# A minibinder against a polymerase beta nucleotidyltransferase domain

The target was a polymerase beta nucleotidyltransferase domain-containing protein from Bacillales incertae sedis. Its site combined a largely hydrophobic helical surface, an adjoining strand and loops, and several acidic side chains.

Target sequence: MVDLDKAIPMVIQVLNEQFSPYFIILFGSYAHGNRTPESDLDIAFLSEKESDLYVCFLTAQTLSEKIGVPVDLVDLQAASTVLRAQIMSTGKMIDVKDPLKKDKFHMYTYSQYARLNEERRPILERIAKEGKIFDR

The starting binder, a 66-residue helical design, met this site mainly through helices 1 and 3.

Starting sequence: SEEERKKQREIFEEAQEIAEEADPEDYKPAEAAFLERAREINPDLSPLNIGALASQFRVLVRLKAQ

Backbone model:
């Protein structure tokens, strides 16, 4: 089992050096206490600009080697509204360098998520009546 | 090293290529294919390396599906 007291400072150090994030979130099984020895360490972050996907790929490898478990690294700038909402609603903040940017992103994400659900409403009502294909 | 950097870049390019065509709701066959290619490119990958590659492959699948 991963020692989170040791792993979290390593995550914060590497991500701050690489991406200068406004905040970092722990999500998934480690955040909710359902972890197993095979569980990935799920980490998300938000920086001013979207990161290079290759740099994220390499950074996840580096973190995995330092911590000793596979690390799943998500750049919130690259994530969909649905994924952002899932991570923001279920994750736990492990570092917040800019609380104002965090609050603005949170509000923006939930505003976008609410709009997405309202736009789907007629389709969901039609599916409930007819049992037809739903929108993704 | 330069050789290791070339292998890492090649593995990443395979991950992108395979993730592009993966079914996000049934990604396991694509993941297995990617990991097989990764082992061919770098036979020295540890089980931890393989696990980390699998994790980031799944992230790529989720990102490209959007």
């Amino acid at each position: 089992m991963v020692d989170l007291d040791k792993a979290i400072p390593m995550v914060i150090q590497v991500l701050n050096e690489q991406f200068s994030p406004y905040f970092i979130i722990l999500f998934g099984s480690y955040a909710h206490g359902n972890r197993t020895p095979e569980s990935d360490l799920d980490i998300a972050f938000l920086s001013e600009k979207e990161s290079d996907l290759y740099v994220c790929f390499l950074t996840a490898q580096t973190l995995s080697e330092k911590i000793g478990v596979p690390v799943d690294l998500v750049d919130l700038q690259a994530a969909s509204t649905v994924l952002r909402a899932q991570i923001m609603s279920t994750g736990k903040m492990i570092d917040v360098k800019d609380p104002l940017k965090k609050d603005k992103f949170h509000m923006y994400t939930y505003s976008q998520y609410a709009r997405l659900n309202e736009e789907r409403r007629p389709i969901l009502e039609r599916i409930a009546k007819e049992g037809k294909i739903f929108d993704r | 090293s330069e050789e290791e950097r070339k292998k890492q870049r090649e593995i990443f390019e395979e991950a992108q290529e395979i993730a592009e065509e993966a079914d996000p709701e049934d990604y396991k066959p694509a993941e297995a294919a990617f990991l097989e290619r990764a082992r061919e490119i770098n036979p020295d990958l540890s089980p931890l390396n393989i696990g980390a590659l699998a994790s980031q492959f799944r992230v790529l699948v989720r990102l490209k599906a959007q």

Structures and outcomes alike were computed, so every verdict came from prediction rather than an assay. All swaps were in the binder, and each trial was built on and compared with the best design so far.

## Along binder helix 3

In trial 1, arginine 9 to tyrosine and leucine 63 to asparagine were a large predicted setback for binding. Binder residue 9 still lay against target Tyr54, but Asn63 only grazed target Ala78 and Ala79, where leucine had packed. A polar amide probably suited this nonpolar patch poorly.

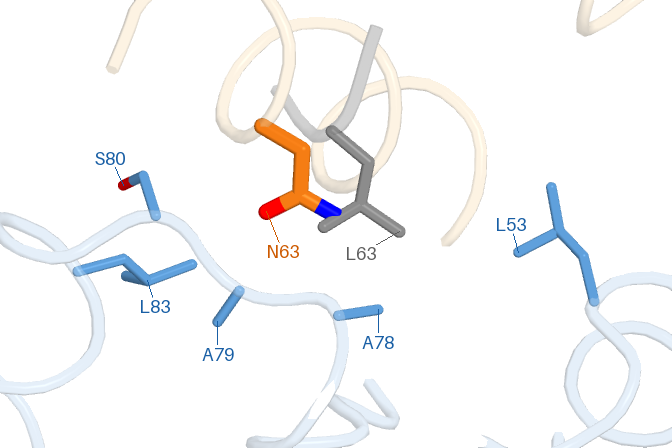
Leucine 63 to asparagine near target Ala78, Ala79, Ser80 and Leu83, with the old side chain gray, the new one orange and the target blue. Throughout, dashed lines are the polar contacts of just the one model drawn; the text goes by what most predictions agree on, which may be fewer bonds.

Trial 2 combined arginine 5 to glutamine with serine 55 to glycine, and the predicted effect on affinity was beneficial. Binder residue 5 only brushed target Tyr54 before and after. Gly55 gave up the serine's hydrogen bond to target Asp40, while binder Leu48 gained contact with target Ser64. Removing the side chain may have let the helix settle closer, although neither swap was tested alone. Both were carried forward.

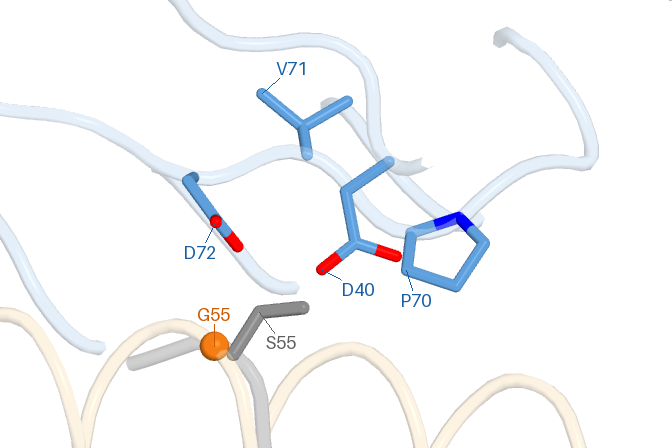
Serine 55 to glycine near target Asp40 and Asp72.

In trial 3, leucine 48 to phenylalanine with valine 59 to tyrosine was judged likely to be highly detrimental to binding. Binder Phe48 kept target Ser64, Gly68 and Val69 but lost Pro70. Binder Tyr59 stayed on target Val74 and added a hydrogen bond to the Asp75 backbone, while binder Leu63 moved from target Ala79 toward Leu53. The bulkier rings may have disturbed the helix's seating.

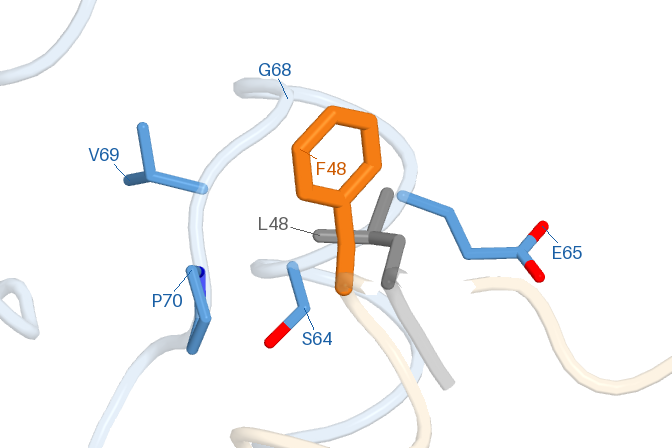
Leucine 48 to phenylalanine beside target Ser64, Gly68, Val69 and Pro70.

With asparagine 49 to glutamine and leucine 53 to valine, in trial 4, binding was expected to improve. Asparagine had scarcely reached the target, whereas the longer Gln49 hydrogen-bonded to target Gln61 and packed against Glu65. Binder Val53 retained target Phe57 and Gln61, and binder Gln8 and Ala52 also engaged Gln61. Longer reach beside a smaller neighbor plausibly tightened the fit. This variant became the best design so far.

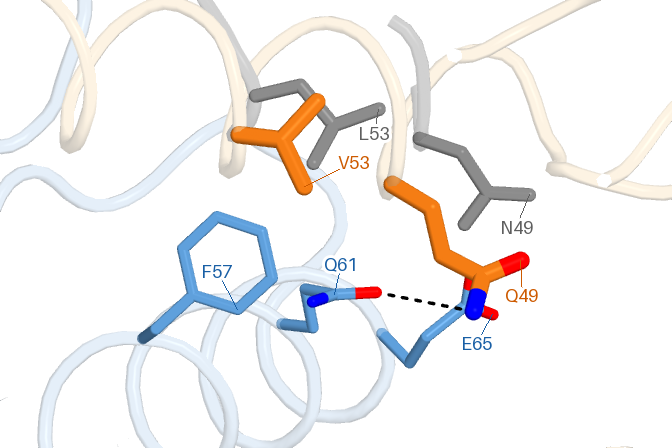
Leucine 53 to valine and asparagine 49 to glutamine against target Phe57, Gln61 and Glu65.

## Binder helix 1 and the ends of helix 3

Trial 5 concerned glutamine 8 to asparagine and phenylalanine 12 to leucine, which severely hurt predicted binding. Binder Leu12 touched target Leu53, Tyr54 and Phe57, as the ring had, but the pose shifted and binder residues 8 and 49 both lost their hydrogen bonds to target Gln61. The smaller side chains may have anchored helix 1 less firmly.

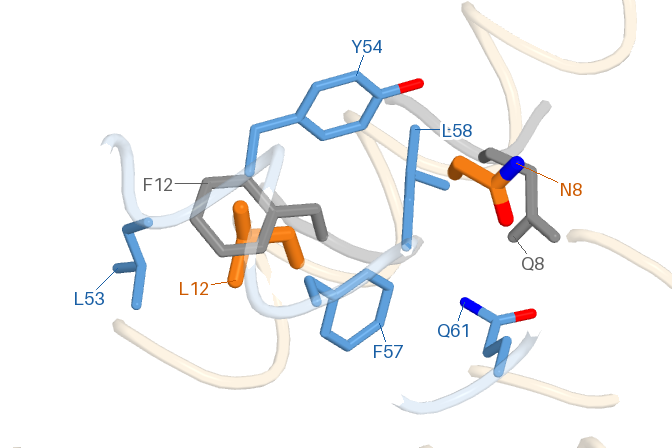
Glutamine 8 to asparagine and phenylalanine 12 to leucine near target Tyr54, Phe57, Leu58 and Gln61.

Benchmarked against the best design so far, valine 53 to alanine with glutamine 66 to glutamate, trial 6, ranked about equally for predicted binding. Binder Ala53 kept target Phe57 but lost Gln61, as did binder Gln8. Binder Glu66 exchanged a hydrogen bond to target Ser80 for bonds to Thr81. Gains and losses may have balanced, and neither swap was kept.

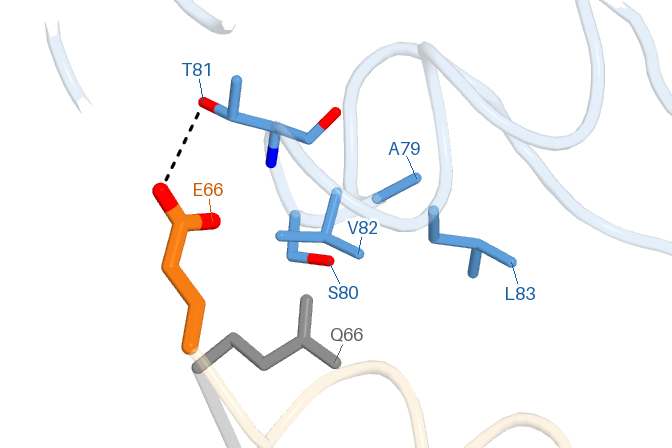
Glutamine 66 to glutamate beside target Ser80 and Thr81.

Introduced in trial 7, phenylalanine 12 to leucine and leucine 60 to isoleucine were a major setback for modelled binding. The binder adopted a different pose, with its Leu12 leaving the target's aromatic patch for Ala78. Binder residue 60, previously just grazing target Leu53, now lay against Leu83. This suggested again that Phe12 helped fix the orientation.

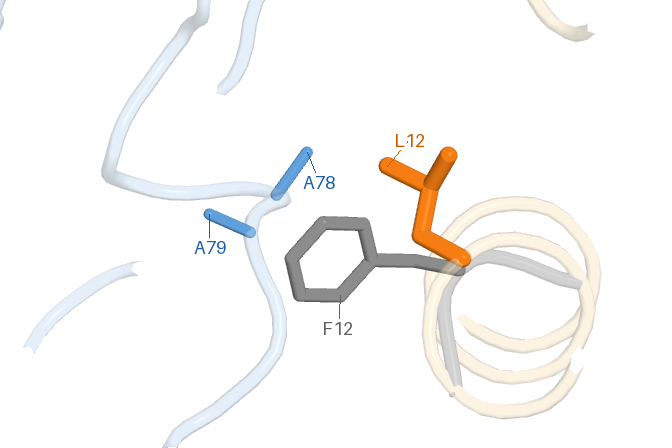
Phenylalanine 12 to leucine near target Ala78 and Ala79, with the old binder laid onto the new pose.

For arginine 9 to tyrosine with glutamine 49 to serine, trial 8, little effect on affinity was expected, and neither was retained. Binder Tyr9 preserved the arginine's packing and backbone hydrogen bond with target Tyr54. Binder Ser49 hydrogen-bonded to target Glu65 instead of Gln61. The tolerance of Tyr9 here pointed to Asn63 as the likelier liability in trial 1.

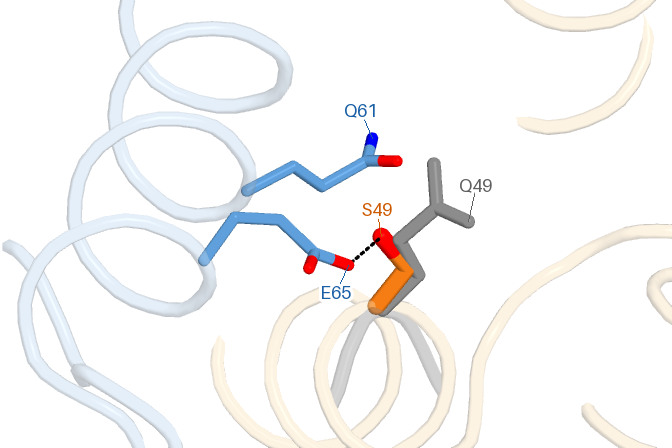
Glutamine 49 to serine near target Gln61 and Glu65.

## Binder helix 2 and the contacts near target Glu65

In trial 9, phenylalanine 34 to tryptophan with glutamine 49 to glutamate was predicted to be strongly detrimental to binding. No reliable arrangement of the complex emerged. Binder Phe34 had made no consistent target contact, whereas Gln49 had rested on target Glu65. Repulsion between carboxylates was a plausible cause, although the tryptophan could have contributed.

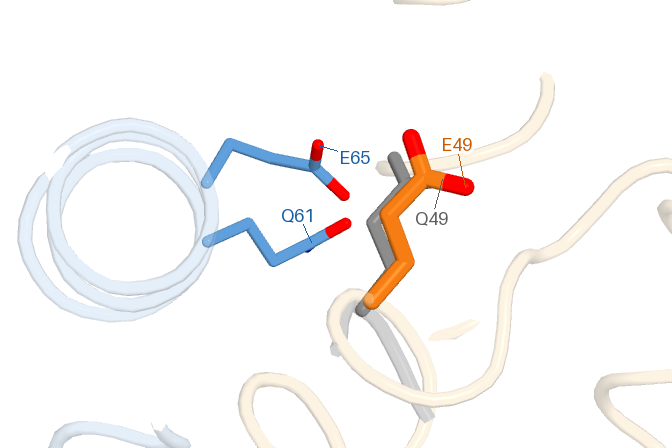
Glutamine 49 to glutamate near target Gln61 and Glu65, with the variant laid onto the earlier design's pose.

With isoleucine 11 to phenylalanine and leucine 48 to tyrosine, in trial 10, binding was expected to be badly compromised. Binder residue 11 remained on target Phe57, but Tyr48 lost the leucine's contact with target Glu65. Binder Gln8 and Gln49 also lost their hydrogen bonds to target Gln61. Either ring might have displaced this polar network.

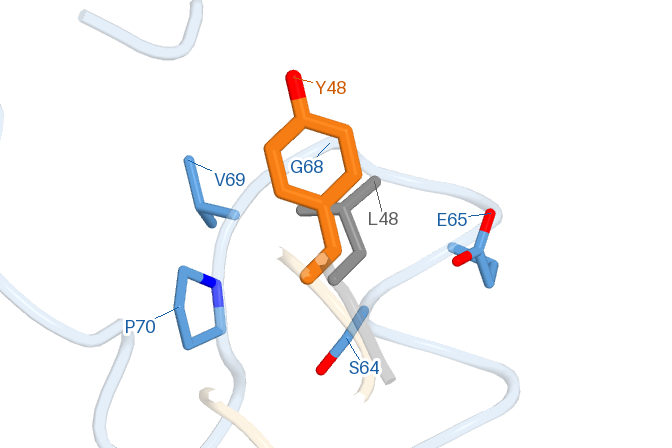
Leucine 48 to tyrosine beside target Ser64, Glu65, Gly68 and Val69.

Trial 11 examined phenylalanine 34 to histidine and glycine 51 to serine, which left predicted binding essentially unchanged. Binder residue 34 still had no consistent partner, while Ser51 packed against target Pro70, which glycine had only skimmed. There was apparently room for a small side chain but little reward, and neither swap was kept.

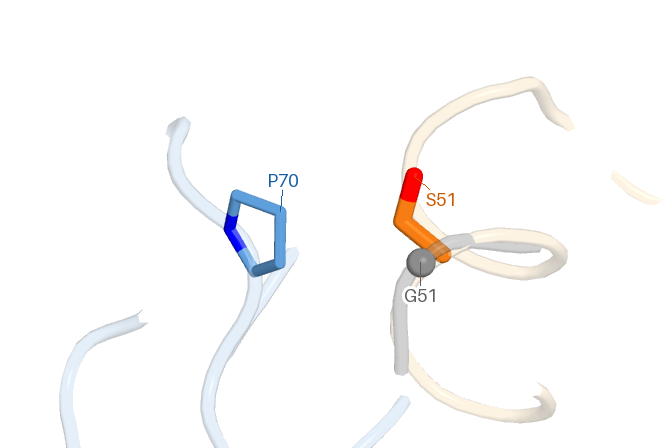
Glycine 51 to serine beside target Pro70.

## Around target Phe57

Against the best design so far, arginine 9 to tryptophan with phenylalanine 12 to leucine, trial 12, ranked lower for predicted binding. Binder Trp9 packed on target Tyr54 but lost the backbone hydrogen bond. Binder Leu12 kept the phenylalanine's partners, yet probably covered them less fully, and the added ring nearby evidently did not compensate.

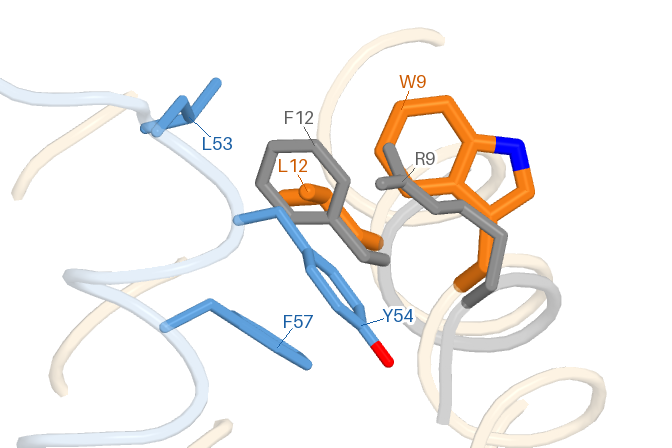
Phenylalanine 12 to leucine and arginine 9 to tryptophan against target Leu53, Tyr54 and Phe57.

In trial 13, leucine 48 to tryptophan and glutamine 56 to serine were a neutral change for predicted binding, and were not adopted. Binder Trp48 traded target Glu65 for Pro70. Binder Ser56 kept only target Phe57, losing Ala60 and the hydrogen bond to the Leu73 backbone. Binder Phe34 and Ala38 now reached target Phe57, and binder Arg9 formed a salt bridge with target Asp52, perhaps offsetting the losses. Bulk at position 48 was thus not always costly.

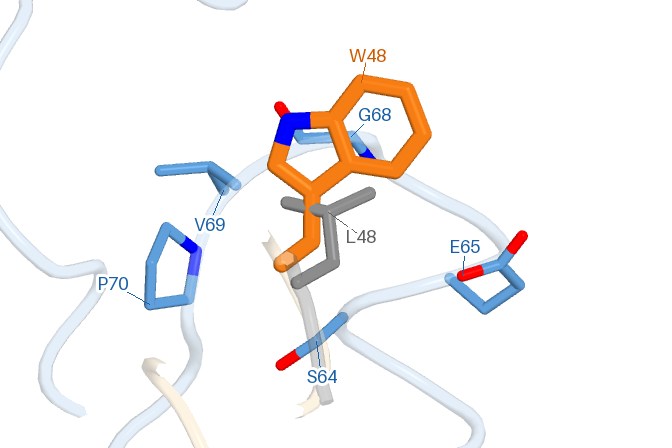
Leucine 48 to tryptophan beside target Ser64, Gly68, Val69 and Pro70.

Trial 14 paired phenylalanine 12 to tryptophan with phenylalanine 34 to tryptophan, and the computed effect on affinity was detrimental. Binder Trp12 retained target Leu53, Tyr54 and Phe57, and Trp34 came just within reach of target Phe57. These contacts did not explain the decline.

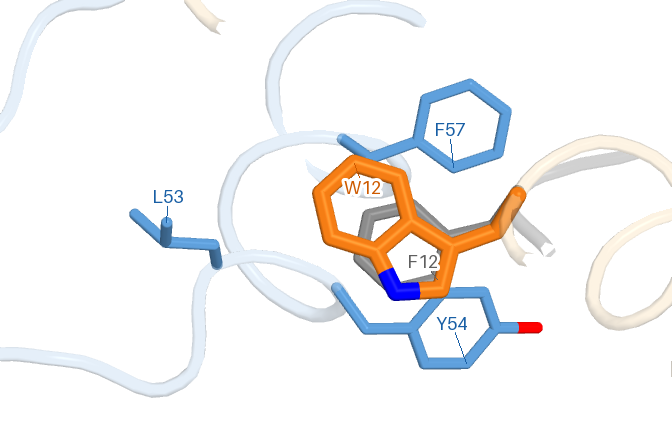
Phenylalanine 12 to tryptophan against target Leu53, Tyr54 and Phe57.

In trial 15, isoleucine 11 to proline with phenylalanine 12 to methionine was judged likely to be very harmful to binding. Both original residues had packed on target Phe57, and the variant could not be placed with confidence. Proline may have distorted helix 1, while flexible methionine lacked the ring's flat surface.

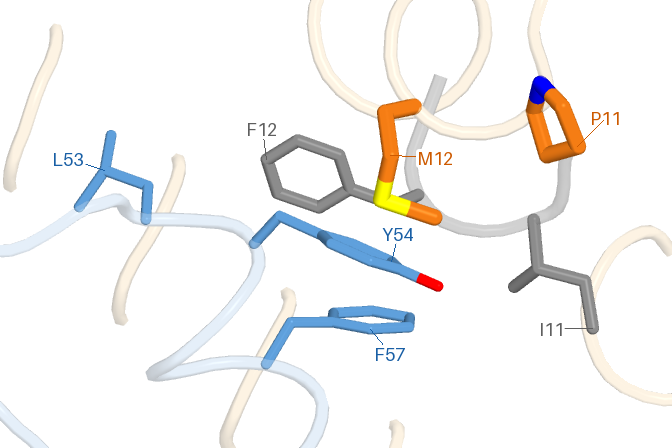
Phenylalanine 12 to methionine and isoleucine 11 to proline near target Leu53, Tyr54 and Phe57, with the variant laid onto the earlier design's pose.

With isoleucine 11 to tyrosine and phenylalanine 12 to leucine, in trial 16, binding was expected to suffer greatly. Again no dependable pose was found. A ring one position earlier, which points in a different direction on a helix, apparently could not substitute for binder Phe12 against target Phe57.

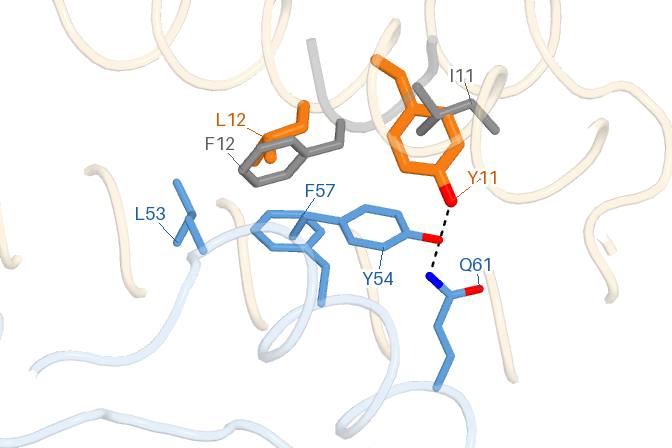
Phenylalanine 12 to leucine and isoleucine 11 to tyrosine near target Leu53, Tyr54, Phe57 and Gln61.

Trial 17 tested valine 53 to leucine and glycine 55 to serine, restoring the starting residues, and these hurt predicted binding. Binder Ser55 regained its hydrogen bond to target Asp40, but binder Leu53 lost contact with target Gln61. Binder Gln49 switched its hydrogen bond from target Gln61 to Glu65, and binder Ile11 left target Phe57. The larger pair may have held the binder slightly away from the surface.

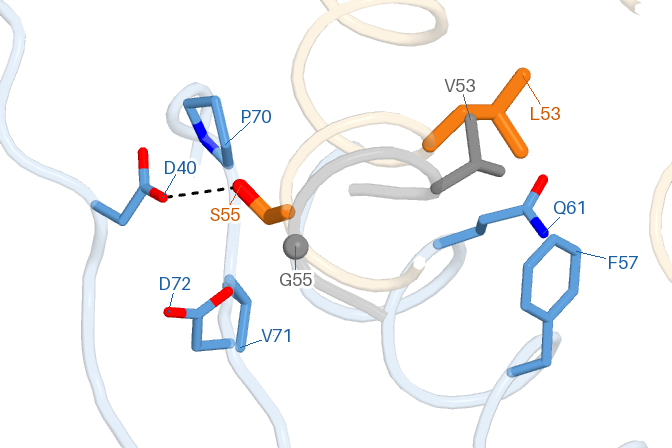
Valine 53 to leucine and glycine 55 to serine near target Asp40, Phe57, Gln61 and Asp72.

## The interface as a whole

The best design overall came from trial 4 and carried arginine 5 to glutamine, asparagine 49 to glutamine, leucine 53 to valine and serine 55 to glycine. Its interface was confidently modelled, and it outranked the starting design for predicted binding.

Final sequence: SEEEQKKQREIFEEAQEIAEEADPEDYKPAEAAFLERAREINPDLSPLQIGAVAGQFRVLVRLKAQ

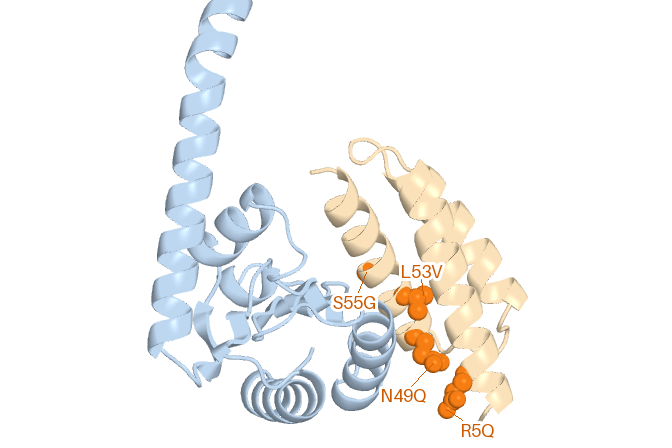
The whole final complex, with the target pale blue, the binder pale orange and side chains that differ from the start as orange spheres.

Because swaps came in pairs, individual preferences remained inferences. The predictions favored phenylalanine at binder position 12 against target Leu53, Tyr54 and Phe57, with isoleucine beside it at 11; every variant that replaced either fared worse. On helix 3 they favored small side chains at 53 and 55, an uncharged polar residue at 49 facing target Gln61 and Glu65, and aliphatic residues at 59 and 63 over target Val74 and Ala78. Binder Gln8, Leu48 and Gln56 added contacts that could be traded in some combinations, while binder Arg58, never varied, paired with target Asp40 and Asp72. The predictions argued against negative charge at 49, a polar residue at 63 and proline within helix 1, and an extra hydrogen bond alone did not ensure a better design.